Mutating a minibinder against Brassica BnaC04g27180D

The target was the Brassica protein BnaC04g27180D, possibly just one domain of it. The site was a mostly helical surface where aliphatic and aromatic side chains lie among several arginines. All structures and binding outcomes here came from computation, with nothing measured.

Target sequence: MIRCVFCGERNETREHSFFACPYSYTIWDRVASRFIGRRINPDWSDMLRLVCGGAYSLMDQILIRLLFQVVVYHVWRERNLRRHQQGIKGKDQLVCMVSKAVKNRISSLGYKDHHRLEGLMRRWFEVFG

Starting binder, 63 residues in two helices: MNPMTKAQQKELKALYKQEAKDIRALAASEGGQSPEALAKYLKSSNDAIEFLARFLEEQAKNQ

Here is the predicted structure of the unmutated complex.
Amino acid sequence: MIRCVFCGERNETREHSFFACPYSYTIWDRVASRFIGRRINPDWSDMLRLVCGGAYSLMDQILIRLLFQVVVYHVWRERNLRRHQQGIKGKDQLVCMVSKAVKNRISSLGYKDHHRLEGLMRRWFEVFG
Amino acid sequence: MNPMTKAQQKELKALYKQEAKDIRALAASEGGQSPEALAKYLKSSNDAIEFLARFLEEQAKNQ
Repeated sequence: MIRCVFCGERNETREHSFFACPYSYTIWDRVASRFIGRRINPDWSDMLRLVCGGAYSLMDQILIRLLFQVVVYHVWRERNLRRHQQGIKGKDQLVCMVSKAVKNRISSLGYKDHHRLEGLMRRWFEVFG
Repeated sequence: MNPMTKAQQKELKALYKQEAKDIRALAASEGGQSPEALAKYLKSSNDAIEFLARFLEEQAKNQ
């Protein structure tokens, strides 16, 4: 049995780490709540349904999917670093890293070469500023 | 929990590259939402998400 490196909870499952754990839930809530508009149920299956669903504009749907992928990757990476006694990023730092990573992925699309892709970057700044 | 292997990192990068390609094609499609381009984007996006989901599930089993 391995304890969660963020909160000390005993049963560190995928479902705990994403997103029942207060550390990961706070990060996800901070970055995604403005698109989703409500407090999100931390259940993994409900989260996947939300992210993969079509309840949002296409632009927001793309951003939510990119954001989910980036959050999952960076929370997992911080968790792994902490297990090797190398991770020390707090929630604010991780939110900053996630925001930067999403912006970089939008930039790599070549958004300046295409009007609709410019809308992705514009929408991102409307939300995160 | 083990770090992602070089092979897994390469696969994830390839999935991200395909997703990015499909976003660009969707944006270039007629009306920005052609049914064919949308379906391709949704599949490649779901493939990347599913890769992460399976990776995390396997990490939890090895704990």

Every mutation was made in the binder, and each design was compared with its parent, the best design up to that point.

1. L12Q, N46Y and E57L made the modelled interaction much weaker. In the parent, L12 lay against target Y73, N46 hydrogen-bonded to target R65, and E57 formed a salt bridge with target R14. The mutant could not be placed reliably, so any of these changes might have been responsible.

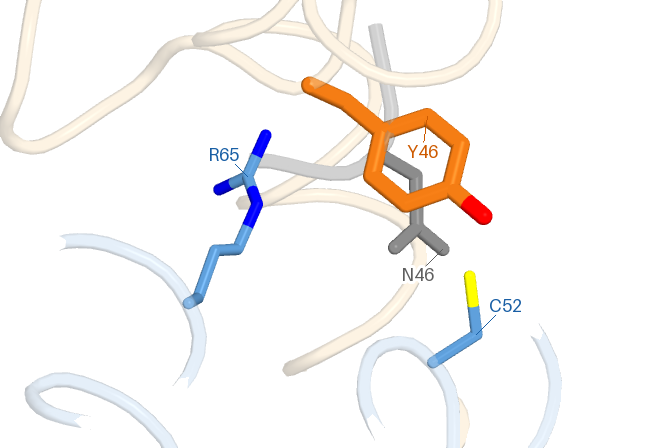
N46Y beside target C52 and R65, with the old side chain in gray, the new one in orange and target residues in blue. Here and below, any dashes link polar atoms that lie close in one sampled model; the text follows the consensus of the predictions, so the two can differ.

2. I23M with N46F came out far behind in the prediction, again without a trustworthy binding mode. I23, on the first helix, had rested on target L109. Phenylalanine cannot reproduce the side-chain hydrogen bond from N46 to target R65, and both aromatic substitutions there accompanied large losses, though neither was tested alone.

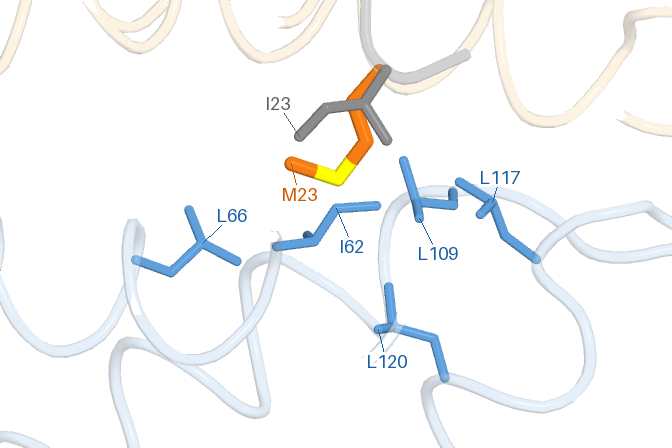
I23M near target I62, L66, L109, L117 and L120.

3. I49N and L52N were computed to be strongly unfavorable. On the second helix, I49 had nestled against target C52, F68 and Q69, and L52 against target Q69 and V72. No dependable complex emerged, plausibly because small polar amides cover this largely hydrophobic patch poorly.

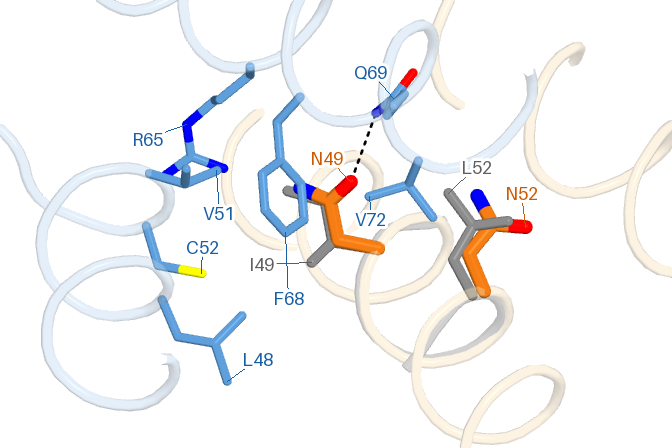
I49N and L52N facing target L48, V51, C52, R65, F68, Q69 and V72.

4. M4F made the modelled interaction stronger. In the N-terminal loop, methionine had leaned on target W76, whereas phenylalanine met target Y73 as the binder repositioned. A flat, rigid ring probably suited this aromatic surface better than a flexible chain. This design became the parent.

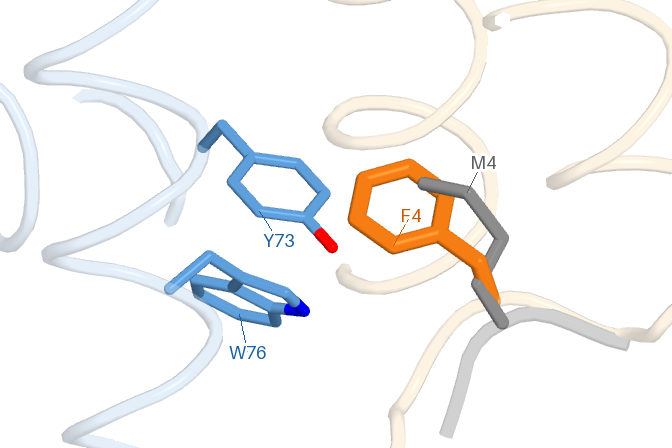
M4F next to target Y73 and W76.

5. E19R plus A27Y was predicted to be very harmful. R19 kept the hydrogen bond that glutamate had made to target Q69, but put a positive charge near target R105. Y27 expanded alanine's contact with target L117 to include I62, R116 and L120, and the binder moved. Charge repulsion or the bulky ring could have outweighed the added contact.

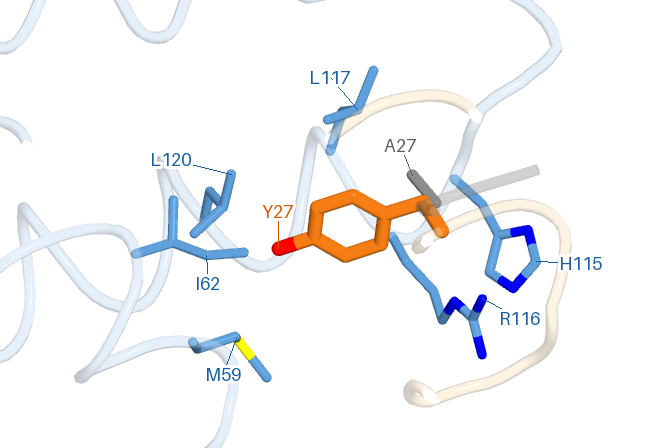
A27Y among target M59, I62, H115, R116, L117 and L120.

6. With I23G and A48Q, the modelled interaction got much weaker. Isoleucine had covered target I62 and L109, while glycine only grazed L109 and L117. Q48 lay against target Q69 and hydrogen-bonded to target R105 in an altered binding position. Glycine both removes hydrophobic surface and destabilizes helices, making it a reasonable suspect, but Q48 may also have contributed.

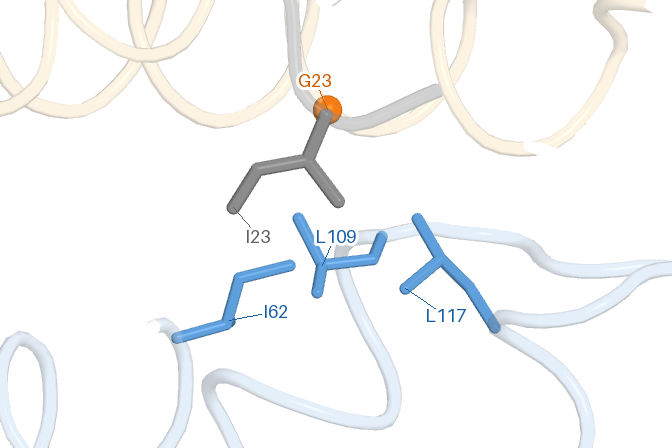
I23G opposite target I62, L109 and L117.

7. Y16Q came out about level in the prediction. Tyrosine on the first helix had lain across target Q69 and R105. Glutamine instead hydrogen-bonded to the backbone of target C52, and the binder settled differently, with its connecting loop reaching target W76 and R79. The rearrangement brought no clear advantage, so the parent stayed.

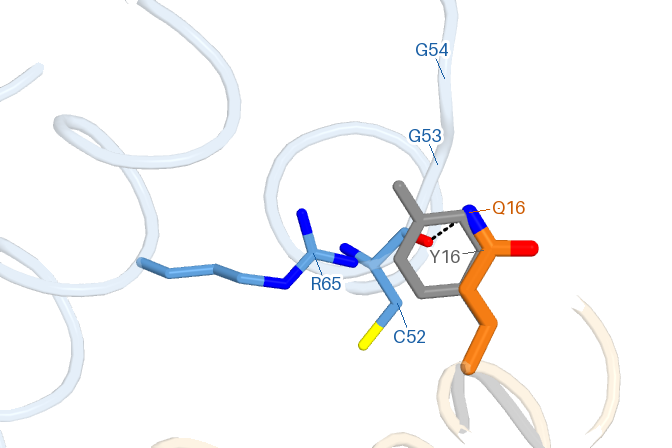
Y16Q with target C52, G53, G54 and R65, the old binder overlaid on the new pose.

8. F4M and Q9E fell behind in the prediction. Restoring methionine exchanged the ring's contact with target Y73 for a faint touch on target W76, and the binder shifted. Position 9 had no consistent target contact before or after. Losing the phenylalanine was the likelier cause, in agreement with design 4.

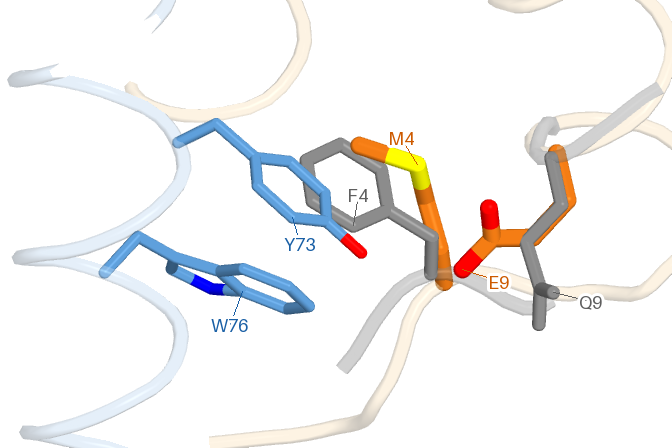
F4M and Q9E, shown with target Y73 and W76.

9. A48S was computed to be highly unfavorable. Alanine and serine both just brushed target Q69, although the binder's placement changed. The contacts did not explain so large a loss. Serine's lower helix propensity might have played a part.

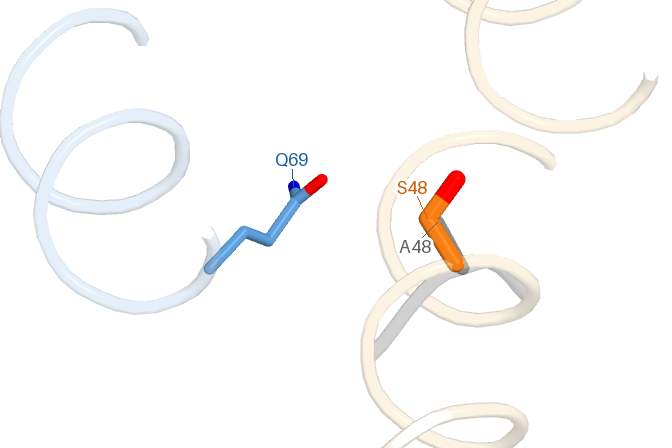
A48S near target Q69.

10. Y41W together with A53D was predicted to be helpful. Tryptophan kept tyrosine's contacts with target I62 and R65 and extended to Q61. Further along the second helix, A53 had made only a backbone hydrogen bond to target R14, whereas D53 formed a salt bridge with it and both touched and hydrogen-bonded to target W44. Broader coverage and charge pairing were each plausible contributors. Both mutations were carried forward.

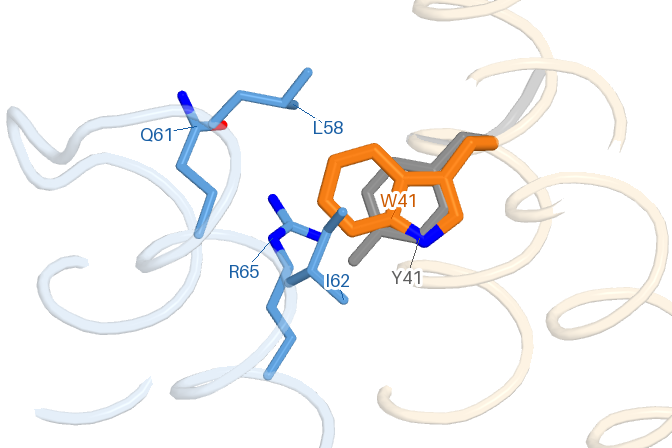
Y41W beside target L58, Q61, I62 and R65.

11. P3E, Y16Q and A20S came out ahead in the prediction. Proline had contacted target W76, R77 and N80. Glutamate kept only N80, but the backbone of binder N2 now hydrogen-bonded to target W76 and N80, and binder F4 gained contact with W76. Q16 replaced tyrosine's contact with target R105 with a backbone hydrogen bond and also bonded to target Q69. S20 hydrogen-bonded to R105, where alanine had only skimmed target L109. The gain could not be assigned to one mutation, and all three entered the new parent.

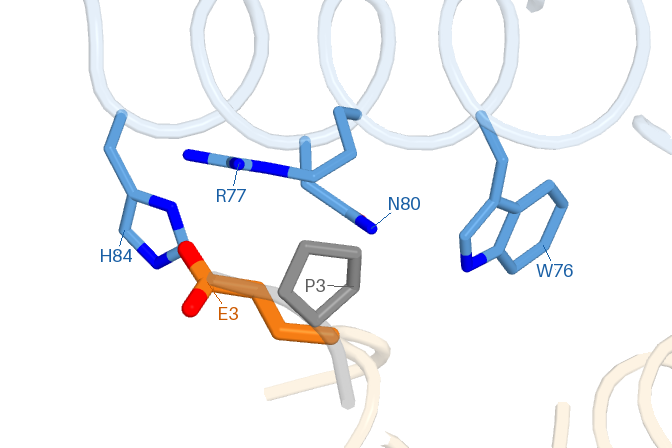
P3E near target W76, R77, N80 and H84.

12. The modelled interaction became far weaker with F4W, L26F and A27G. W4 touched target Y73 and W76, just as phenylalanine had. F26 kept leucine's contact with target L58 and added R116, while G27 largely gave up alanine's contact with target L117. Glycine may have loosened the end of the first helix, or the larger rings may have fitted poorly.

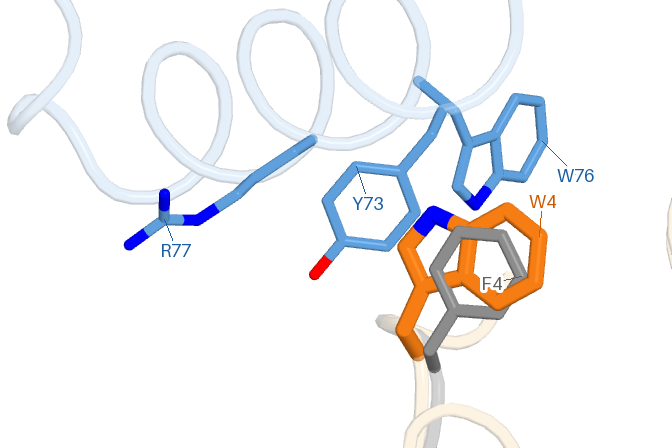
F4W alongside target Y73, W76 and R77.

13. Q33L with W41M was predicted to be harmful. Leucine in the connecting loop made firmer contact with target L58 than glutamine had. Methionine, however, kept only target I62 from tryptophan's Q61, I62 and R65, and binder I23 lost touch with target L109. This suggested that a broad ring at 41 mattered more than the extra loop contact.

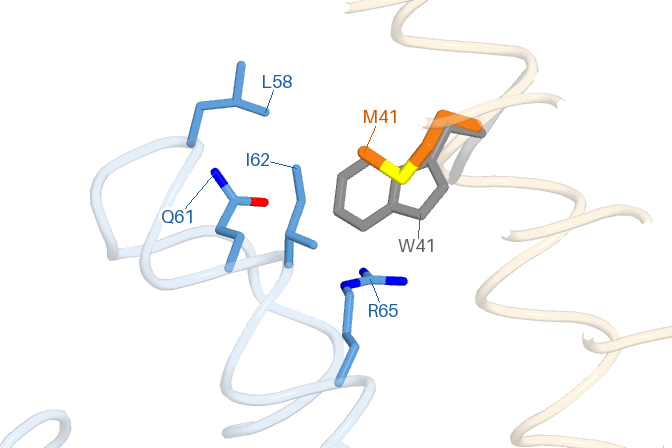
W41M with target L58, Q61, I62 and R65.

14. L42Y left the modelled interaction essentially unchanged. Leucine on the second helix had hardly reached target Q61 and R65, while tyrosine hydrogen-bonded to the former and lay against the latter. Elsewhere, binder W41 gained target L58, and binder Q63 lost its bond to the backbone of target E12. The added contacts gave no net benefit, and the mutation was not kept.

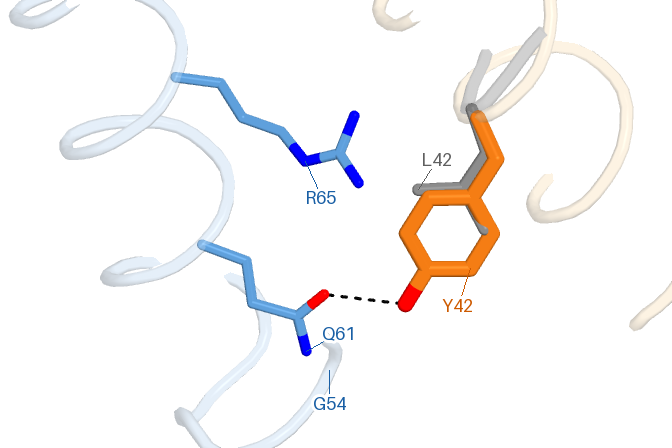
L42Y near target G54, Q61 and R65.

15. A48D and E57D were computed to be unfavorable. D48 pressed more closely on target Q69 than alanine had, and binder Q16 lost its hydrogen bond to that residue. The shorter D57 gave up glutamate's marginal contact with target R14. Aspartate is a poor helix former, so local strain or disturbance around Q69 could have been involved.

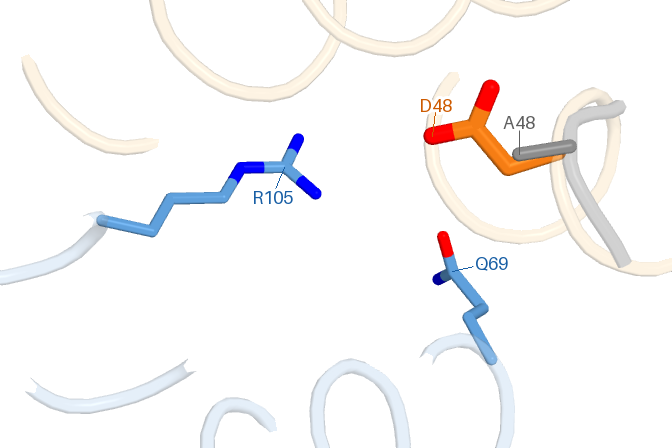
A48D beside target Q69 and R105.

16. W41D, F55I and L56F put the design far behind in the prediction. D41 lost tryptophan's hold on target Q61, I62 and R65, while I55 still touched target W76. Compared with leucine, F56 kept target R14, F18 and W76, lost W44, and spread to E12, T13 and S17. The binder moved, and its N-terminal hydrogen bonds disappeared. Uncovering the patch beneath 41 was a likely cost, possibly compounded by crowding at 56.

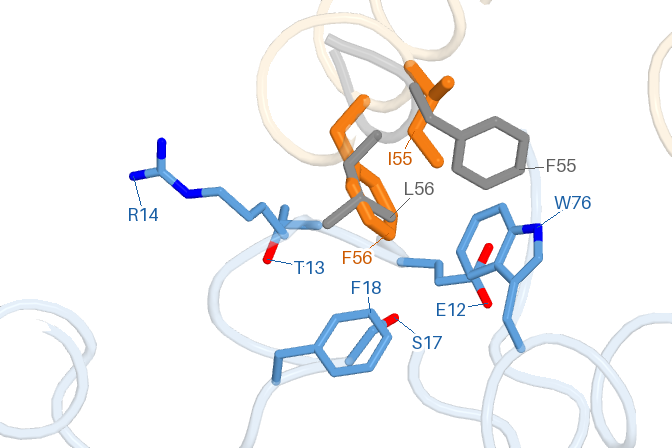
L56F and F55I with target E12, T13, R14, S17, F18 and W76, the old binder overlaid on the new pose.

17. A28L and Q63H were predicted to be harmless, with no clear gain. Leucine turned a glancing contact with target H114 into a fuller one. The terminal histidine lost glutamine's bond to the backbone of target E12 and scarcely reached target I2. Binder R24 also traded target L109 for a salt bridge with target D113. These peripheral exchanges may have cancelled out, and the parent was retained.

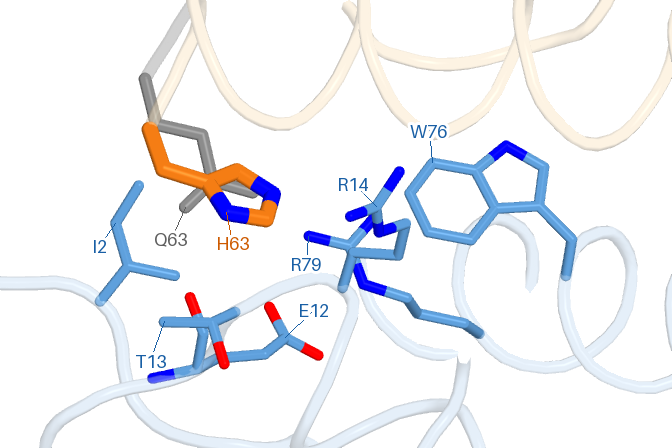
Q63H with target I2, E12, T13, R14, W76 and R79.

18. S20A finished roughly even with the parent in the prediction. Alanine lost serine's hydrogen bond to target R105 and only brushed target L109. Binder Q16 also lost its bonds to target Q69 and R105, and binder E19 its salt bridge with R105. This polar network therefore seemed dispensable here, and serine probably did not account for the gain in design 11. The parent, with S20, stayed.

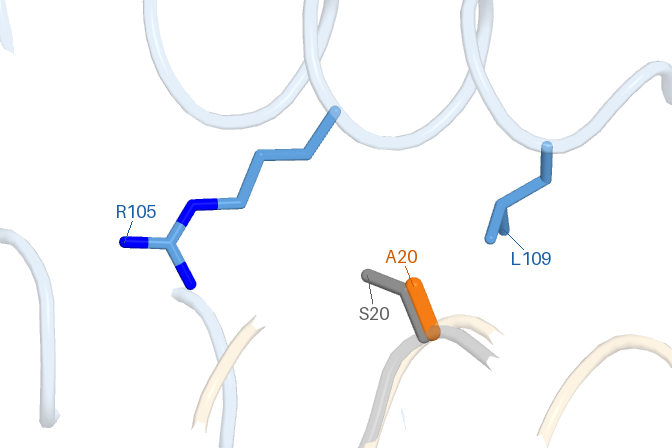
S20A near target R105 and L109.

19. N2Y, L12N and S20I were computed to be severely unfavorable. In the parent, the backbone of N2 had bonded to target W76 and N80, L12 had rested on target Y73, and S20 had bonded to target R105. The mutant had no credible docked arrangement. As in design 1, an amide replaced L12, hinting that hydrophobic cover of Y73 mattered, although neither design isolated it.

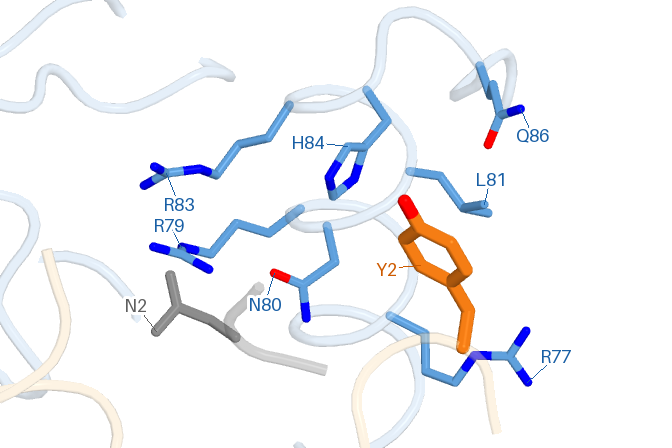
N2Y with target R77, R79, N80, L81, R83, H84 and Q86, the variant overlaid on the earlier design's pose.

The best overall was design 11, carrying P3E, M4F, Y16Q, A20S, Y41W and A53D. It came out far ahead of the starting binder in the prediction, with a confidently modelled interface.

Final sequence: MNEFTKAQQKELKALQKQESKDIRALAASEGGQSPEALAKWLKSSNDAIEFLDRFLEEQAKNQ

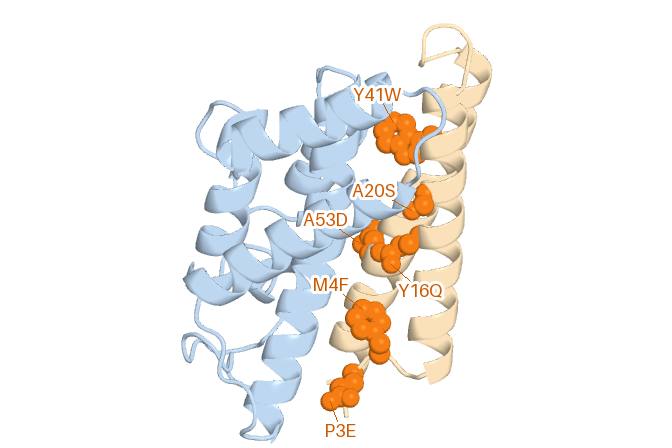
The final complex, with the target in pale blue, the binder in pale orange and side chains that differ from the start as orange spheres.

The predictions favored broad hydrophobic coverage of this target: binder F4 and L12 at target Y73, I23 over target I62, L66 and L109, W41 across target Q61, I62 and R65, and I49, L52, F55 and L56 along the surface from target C52 to W76. Of the gains, only phenylalanine at 4 was established by a single mutation.

Around that core, the preferred design paired binder D53 with target R14 and W44, N46 with target R65, and E19 with target Q69 and R105. Small residues suited position 20, and positions 16, 28, 42 and 63 tolerated the substitutions tried. The predictions argued for keeping alanine at 48 and, less directly, at 27. They also cautioned against polar replacements in the hydrophobic core, glycine in the first helix, aromatics at 46 and positive charge near target R105, though these warnings rested on combined mutations.